# Side-chain replacements in a minibinder against a DUF4440 protein

The target was a DUF4440 domain-containing protein from Actinomycetota.

Target sequence: MDDQRALRDLVSAADRHQSDVDEFVALHHRDAVVVNIAGRRVLGRDALRDAMTAALRSPLANVFTRLEVEDIRLVGPDVALVSCAKHVTDERAGGPALPTTGSLTFTAVREPDGWKIALAQTTPVG

Starting minibinder: SPGYSEELVSLVRRVLERYAEKYGLDFNESDIDFVIRMADRAIRKAPRELSEEEKEDIIEQAINFLLKSPMAVFPKKR

All structures and binding outcomes described here were predicted by computation, and none was measured.

## The target's Asn36 to Arg40 segment and nearby helix

The first mutant combined Asp31 to Thr, Phe34 to Val and Ser69 to Asn, and was predicted to bind far less tightly than its parent, the starting design. In the parent, binder Asp31 hydrogen-bonded to target Asn36 and formed a salt bridge with target Arg40. Binder Phe34 lay against target Ile37 and Ala38, and binder Ser69 bonded to the backbone of that isoleucine. The mutant could not be placed reliably on the target. Losing both a negative charge and an aromatic ring may have loosened the hold on this segment, but no replacement was tested separately.

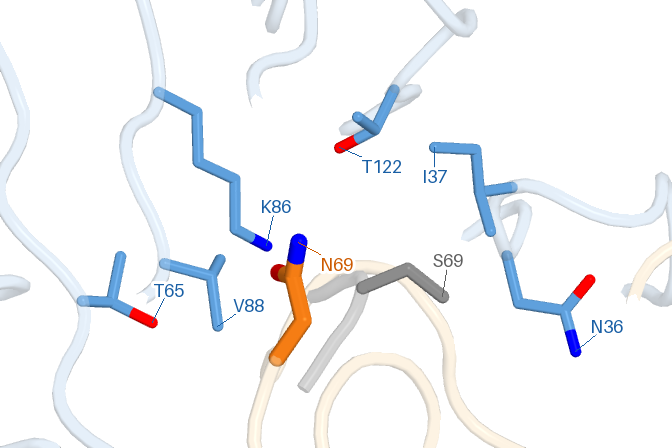
Ser69 to Asn, overlaid on the parent's pose, with the old side chain in gray, the new one in orange, and target residues including Asn36, Ile37, Lys86 and Thr122 in blue. In every panel, a dashed line is a polar contact in that particular model; the text counts only contacts that most of the models share.

When Ser30 to Gln and Val73 to Ser were applied, predicted binding strengthened. Binder Ser30 had rested against target Ala38, whereas the longer glutamine hydrogen-bonded to its backbone. Binder Ser73 kept the valine's contact with target Ala55 and added a backbone-to-backbone bond with target Ala51. Binder Tyr23 and Gly24 also gained backbone hydrogen bonds with target Arg57, while binder Asp31 and Ala72 lost their bonds to target Asn36. The new bonds apparently outweighed the losses, and this mutant became the parent.

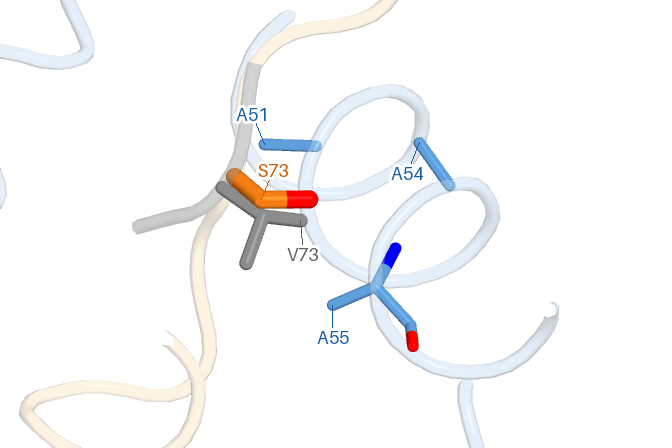
Val73 to Ser beside target Ala51, Ala54 and Ala55.

## Around the target's Pro59 and Leu60 loop

For predicted binding, the combination of Tyr19 to Trp, Asp31 to Glu and Asn64 to Phe was beneficial. Binder Trp19 settled against target Pro59, which the tyrosine had only grazed. Binder Glu31, one carbon longer than aspartate, kept the salt bridge with target Arg40 and restored the bond to target Asn36. Binder Phe64 gave up a hydrogen bond to target Asp90 but covered target Pro59 and Arg92 as well as Leu60 and Val63. Broad rings plausibly suited this largely nonpolar patch, although the gain could not be assigned to one residue. All three replacements were carried forward.

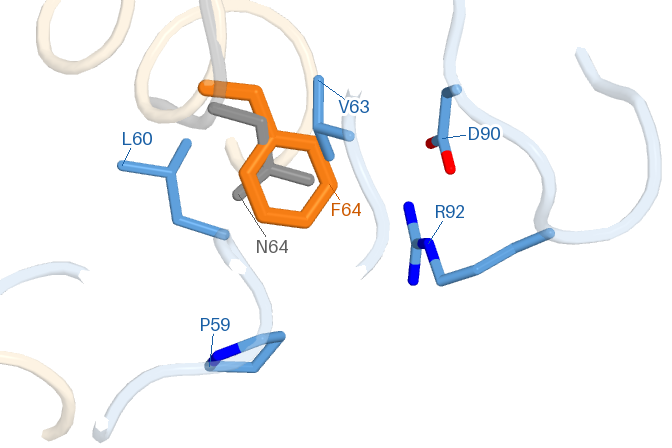
Asn64 to Phe among target Pro59, Leu60, Val63, Asp90 and Arg92.

The mutant with Trp19 to Asn and Asn28 to Trp showed poorer predicted binding and was set aside. Binder Trp28 still met target Arg40 and also reached target Gly39, but the small, polar Asn19 made no lasting contact. Uncovering target Pro59 may have cost more than the new ring supplied.

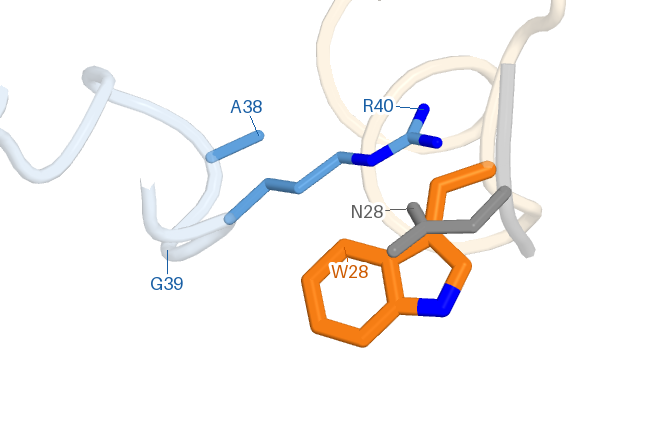
Asn28 to Trp beside target Ala38, Gly39 and Arg40.

With Lys68 to Phe alone, the modelled complex was less tightly bound than the parent's. Binder Lys68, in the third helix, had lain along target Leu60, Val63 and Thr65 while hydrogen-bonding to target Gln18 and the Val63 backbone. Phenylalanine preserved the packing but could form neither bond. The binder also shifted, and its Ser69 lost a backbone bond with target Ile37. The site seemed to prefer a flexible chain with a charged tip, and lysine was retained.

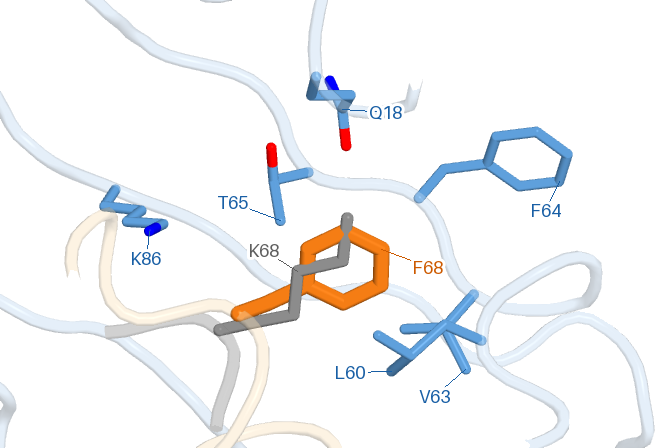
Lys68 to Phe near target Gln18, Leu60, Val63, Thr65 and Lys86.

## The binder's loops and adjoining helices

When Leu25 to Val was applied, predicted binding remained about the same. The shorter side chain, in the loop after the binder's first helix, no longer held contact with target Ala54. Elsewhere, hydrogen bonds were exchanged: binder Lys68, for example, left target Gln18 and bonded to the backbone of target Leu60. The leucine's contact appeared dispensable, but without a gain the parent stayed unchanged.

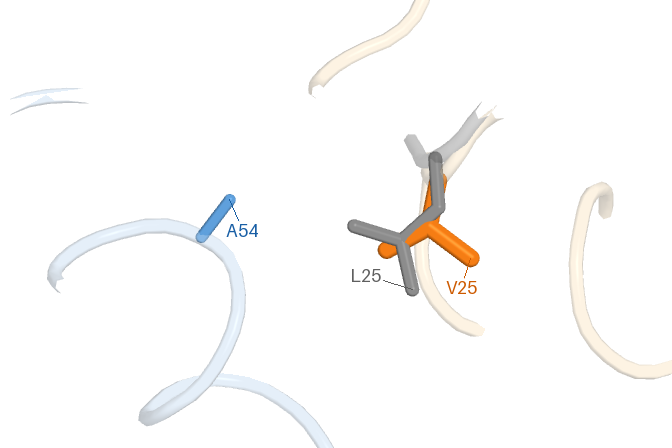
Leu25 to Val beside target Ala54.

For modelled binding, the set of Asn28 to Ser, Phe34 to Tyr and Phe74 to Leu was detrimental, and it was not kept. Binder Ser28 still touched target Arg40, and binder Tyr34 still covered target Ile37 and Ala38. Binder Leu74 largely withdrew from the target strand of Arg40, Arg41 and Val42, and binder Ser73 lost contact with target Ala55. These were the most visible changes, but the contacts did not establish which replacement caused the decline.

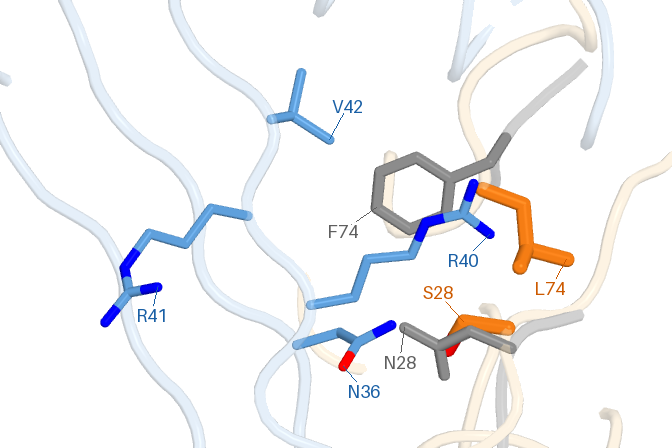
Phe74 to Leu and Asn28 to Ser near target Asn36, Arg40, Arg41 and Val42.

The mutant carrying Arg41 to Leu, Lys68 to Gln and Ser73 to Tyr showed poorer computed binding, so the parent stood. Binder Leu41 could not reproduce the arginine's hydrogen bond to the backbone of target Gly126. Binder Gln68 kept most of the lysine's contacts but not the bond to target Gln18, while binder Tyr73 spread over target Ala51, Ala55 and Leu60. The salt bridge between binder Asp26 and target Arg40 also disappeared. The added packing probably failed to repay these combined polar losses.

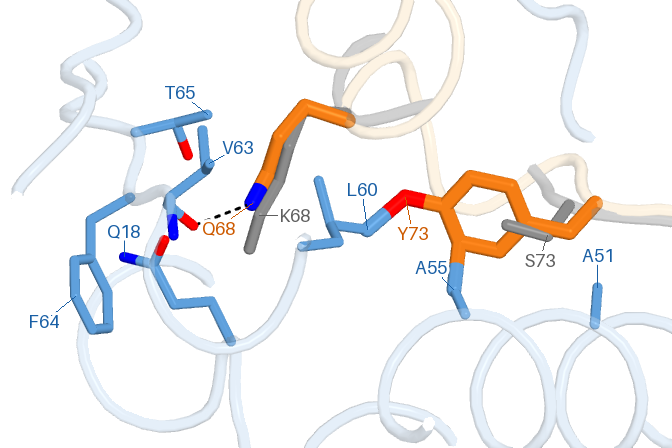
Lys68 to Gln and Ser73 to Tyr near target Gln18, Ala51, Ala55, Leu60 and Val63.

With Tyr23 to Glu, Phe64 to Val and Lys68 to Glu, the complex was predicted to be far less tightly bound, and the mutant was discarded. Binder Glu23 kept contact with target Pro59 but lost target Ser58, and binder Val64 reached only target Val63. Binder Glu68 abandoned the lysine's site for target Val88 and a salt bridge with target Lys86. The binder moved, and its Asp26 lost the salt bridge with target Arg40. A new ion pair was apparently poor compensation for stripping much of the cover from the target's Pro59 loop.

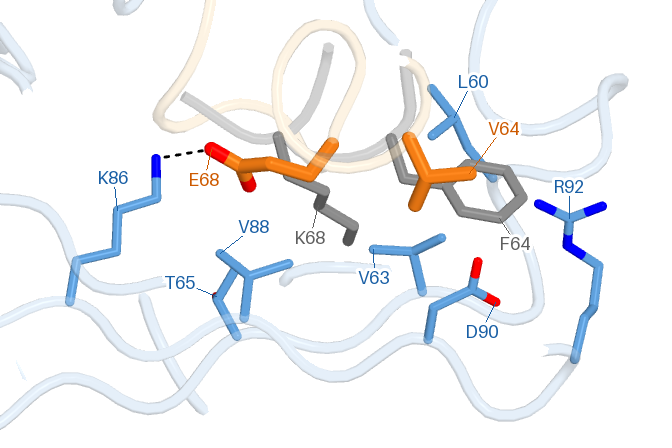
Lys68 to Glu and Phe64 to Val near target Leu60, Val63, Lys86, Val88 and Arg92.

When Phe34 to Trp was applied, expected binding was essentially unchanged. The larger ring, on the binder's second helix, lay against the same target residues, Ile37 and Ala38. New contacts elsewhere, including binder Leu50 against target Pro96, brought no clear benefit. The site seemed to tolerate extra aromatic bulk without rewarding it, and phenylalanine remained.

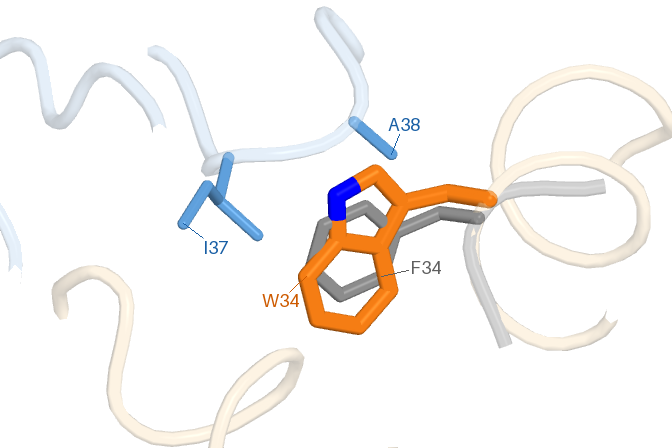
Phe34 to Trp beside target Ile37 and Ala38.

For predicted binding, Phe74 to Asp was neutral, and it was not adopted. The binder's pose shifted, and the aspartate made only glancing contacts, away from the target strand of Arg40 to Val42 where the ring had rested. That packing therefore appeared inessential, which cautioned against blaming its loss alone for the earlier mutant containing Leu74.

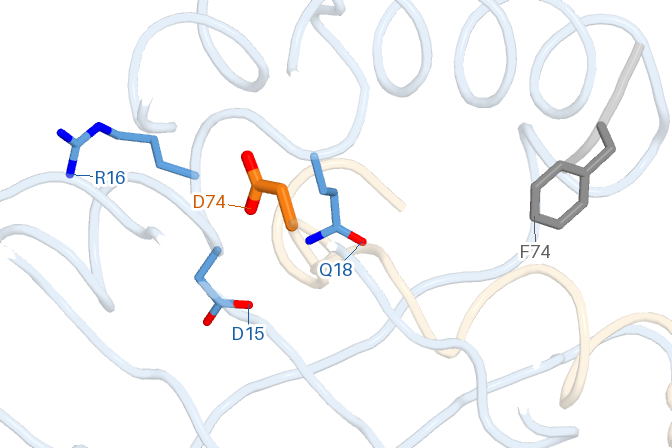
Phe74 to Asp, with the parent overlaid on the new pose, near target Asp15, Arg16 and Gln18.

## The binder's third helix and its neighbors

The Pro70 to Gly mutant showed far better predicted binding and became the parent. Binder Pro70, at the end of the third helix, had pressed against target Val34, Val35 and Asn36, whereas glycine scarcely met the target. The gains lay next door: binder Ser69 formed backbone hydrogen bonds with target Lys86 and Thr122, and binder Ala72 settled on target Ala51. In exchange, Ser69 lost its backbone-to-backbone bond with target Ile37, and binder Met71 left target Met52. Proline restricts the backbone and lacks an amide hydrogen, so glycine probably freed this stretch to fit more closely.

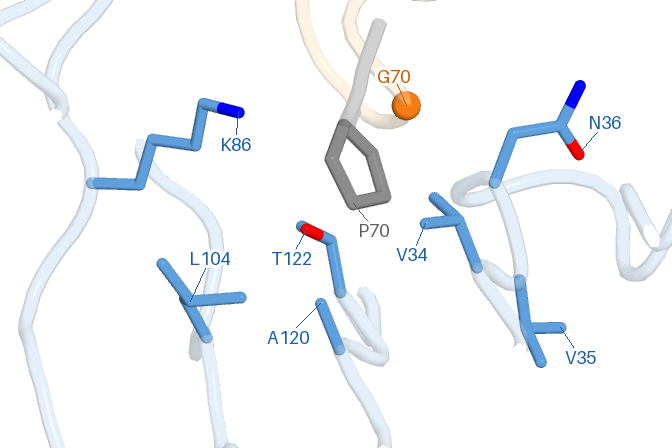
Pro70 to Gly near target Val34, Val35, Asn36, Lys86 and Thr122.

The mutant with Ile58 to Met and Leu67 to Phe was computed to bind far less tightly than this parent and was dropped. Binder Met58 met target Pro96 instead of Leu98, while binder Phe67 stayed on target Leu60. Binder Trp19 lost contact with target Ser58, and binder Lys68 lost its bond to target Gln18. Both replacements preserved hydrophobic character, suggesting that shape mattered, although these modest contact changes did not explain so large a decline.

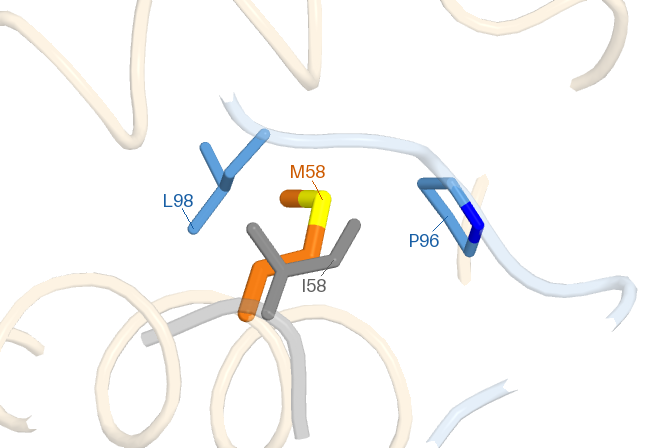
Ile58 to Met beside target Pro96 and Leu98.

When Phe27 to Asp, Gln61 to Lys and Phe65 to Arg were applied, predicted binding weakened greatly, and none was kept. Binder residue 27 only brushed target Arg40 in either form. Binder Lys61 stayed on target Leu98 and added contacts with target Asp90 and Gly94. Binder Phe65 had nestled among target Ile37, Val88, Thr100 and Thr101; arginine kept only the Val88 packing and bonded to the backbone of target Pro99 and Thr101. Placing a charge in this ring's site was a plausible cost, and aspartate at 27 might also have disturbed the binder's own fold.

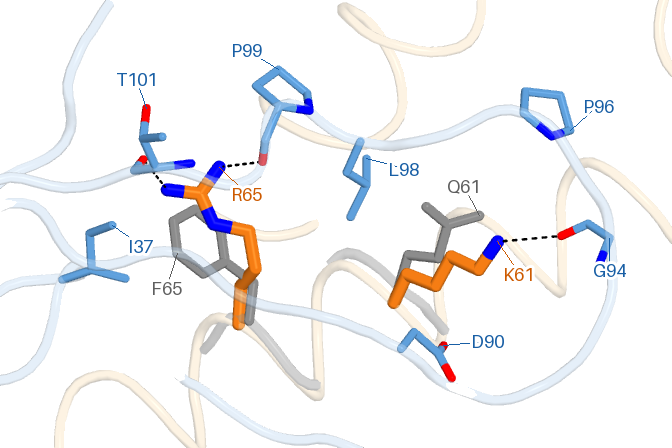
Phe65 to Arg and Gln61 to Lys near target Ile37, Asp90, Gly94, Leu98, Pro99 and Thr101.

For computed binding, the combination of Tyr23 to Phe, Glu31 to Ile and Phe74 to His was strongly detrimental, leaving the parent in place. No dependable pose emerged. In the parent, binder Tyr23 covered target Ser58 and Pro59, and binder Phe74 lay on target Arg40 and Val42. Binder Glu31 made polar bonds to target Asn36 and Arg40 that an isoleucine side chain could not supply. Both mutants lacking an acid at 31 thus failed to dock reliably, which implicated that position without isolating it.

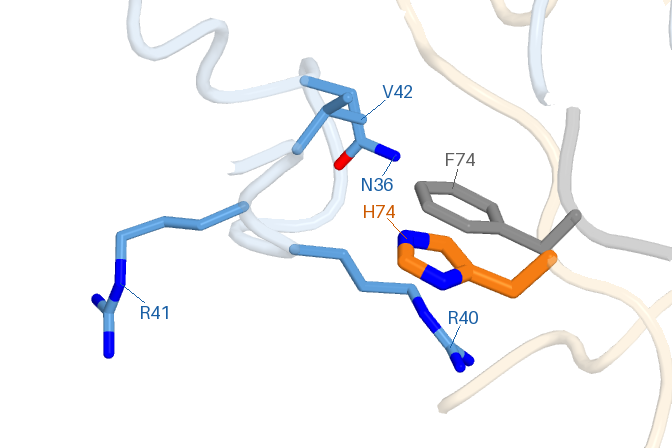
Phe74 to His near target Asn36, Arg40, Arg41 and Val42.

The Leu66 to Val mutant showed poorer modelled binding, so leucine stayed. Either side chain only skimmed target Asn36, Ile37 and Ala38, so direct contacts did not explain the result. Some contacts formed elsewhere, while binder Trp19, Leu25 and Lys68 lost those with target Ser58, Ala54 and Gln18, respectively. Valine, smaller and less suited to a helix, may have altered the binder's internal packing.

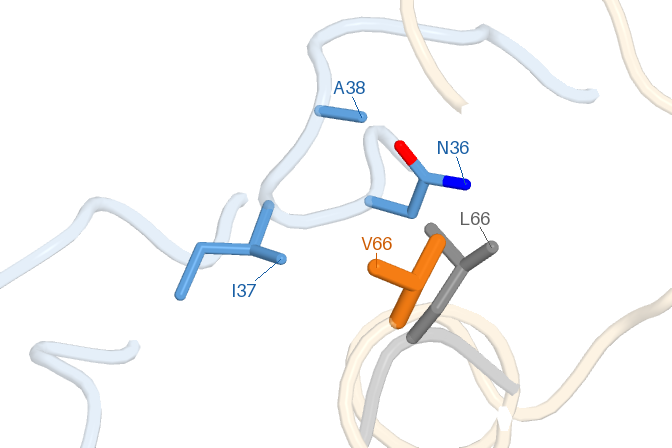
Leu66 to Val beside target Asn36, Ile37 and Ala38.

With Phe64 to Asp and Met71 to Trp, the predicted complex was less tightly bound than the parent's, and neither replacement was retained. Binder Trp71 kept the methionine's contacts with target Gln18 and Phe24 and extended to target Met52, Ala55, Leu56 and Leu60. Binder Asp64 formed a salt bridge with target Arg92, but lost target Pro59 and sat near the like charge of target Asp90. Repulsion and the missing ring may have outweighed the tryptophan's wider reach.

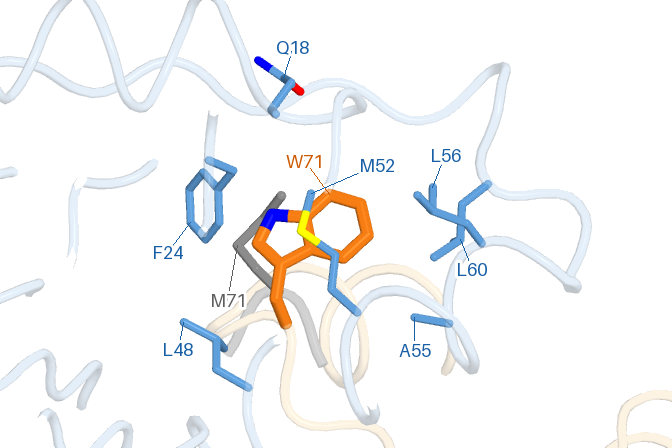
Met71 to Trp among target Gln18, Phe24, Met52, Ala55, Leu56 and Leu60.

## The interface as a whole

The best design carried Tyr19 to Trp, Ser30 to Gln, Asp31 to Glu, Asn64 to Phe, Pro70 to Gly and Val73 to Ser, and was predicted to bind far better than the starting minibinder.

Final sequence: SPGYSEELVSLVRRVLERWAEKYGLDFNEQEIDFVIRMADRAIRKAPRELSEEEKEDIIEQAIFFLLKSGMASFPKKR

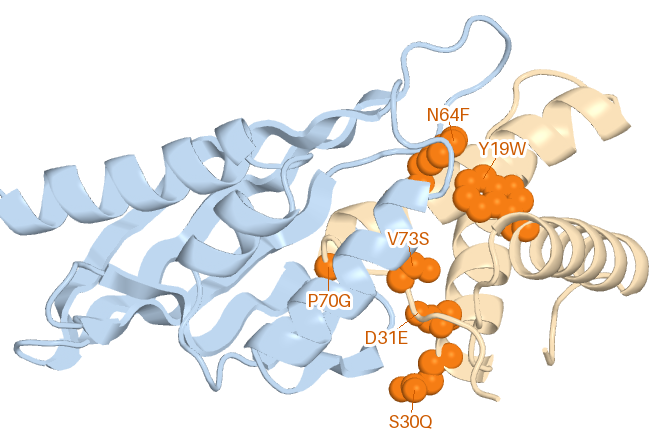
The final complex, with the target in pale blue, the binder in pale orange, and side chains that differed from the start as orange spheres.

The predictions favored a binder that covered the target's nonpolar patches with aromatic rings. Binder positions 19, 23 and 64 surrounded target Pro59, position 65 lay among target Ile37, Val88 and Thr100, and position 34 accepted phenylalanine or tryptophan over target Ile37 and Ala38. Polar contacts complemented this packing, with acids at binder 26 and 31 facing target Arg40 and lysine at binder 68 reaching past target Leu60 and Val63 toward Gln18. The clearest single gain came from glycine in place of proline at binder 70, while the contacts of binder Leu25 and Phe74 appeared expendable.

The predictions disfavored phenylalanine at binder 68 and valine at 66. With less certainty, because the replacements came in groups, they also disfavored removing the acid at 31, placing small or charged residues at 19, 23, 64 or 65, and reshaping the hydrophobic pair at 58 and 67. New salt bridges and hydrogen bonds did not rescue mutants that had given up the ring at 64 or 65.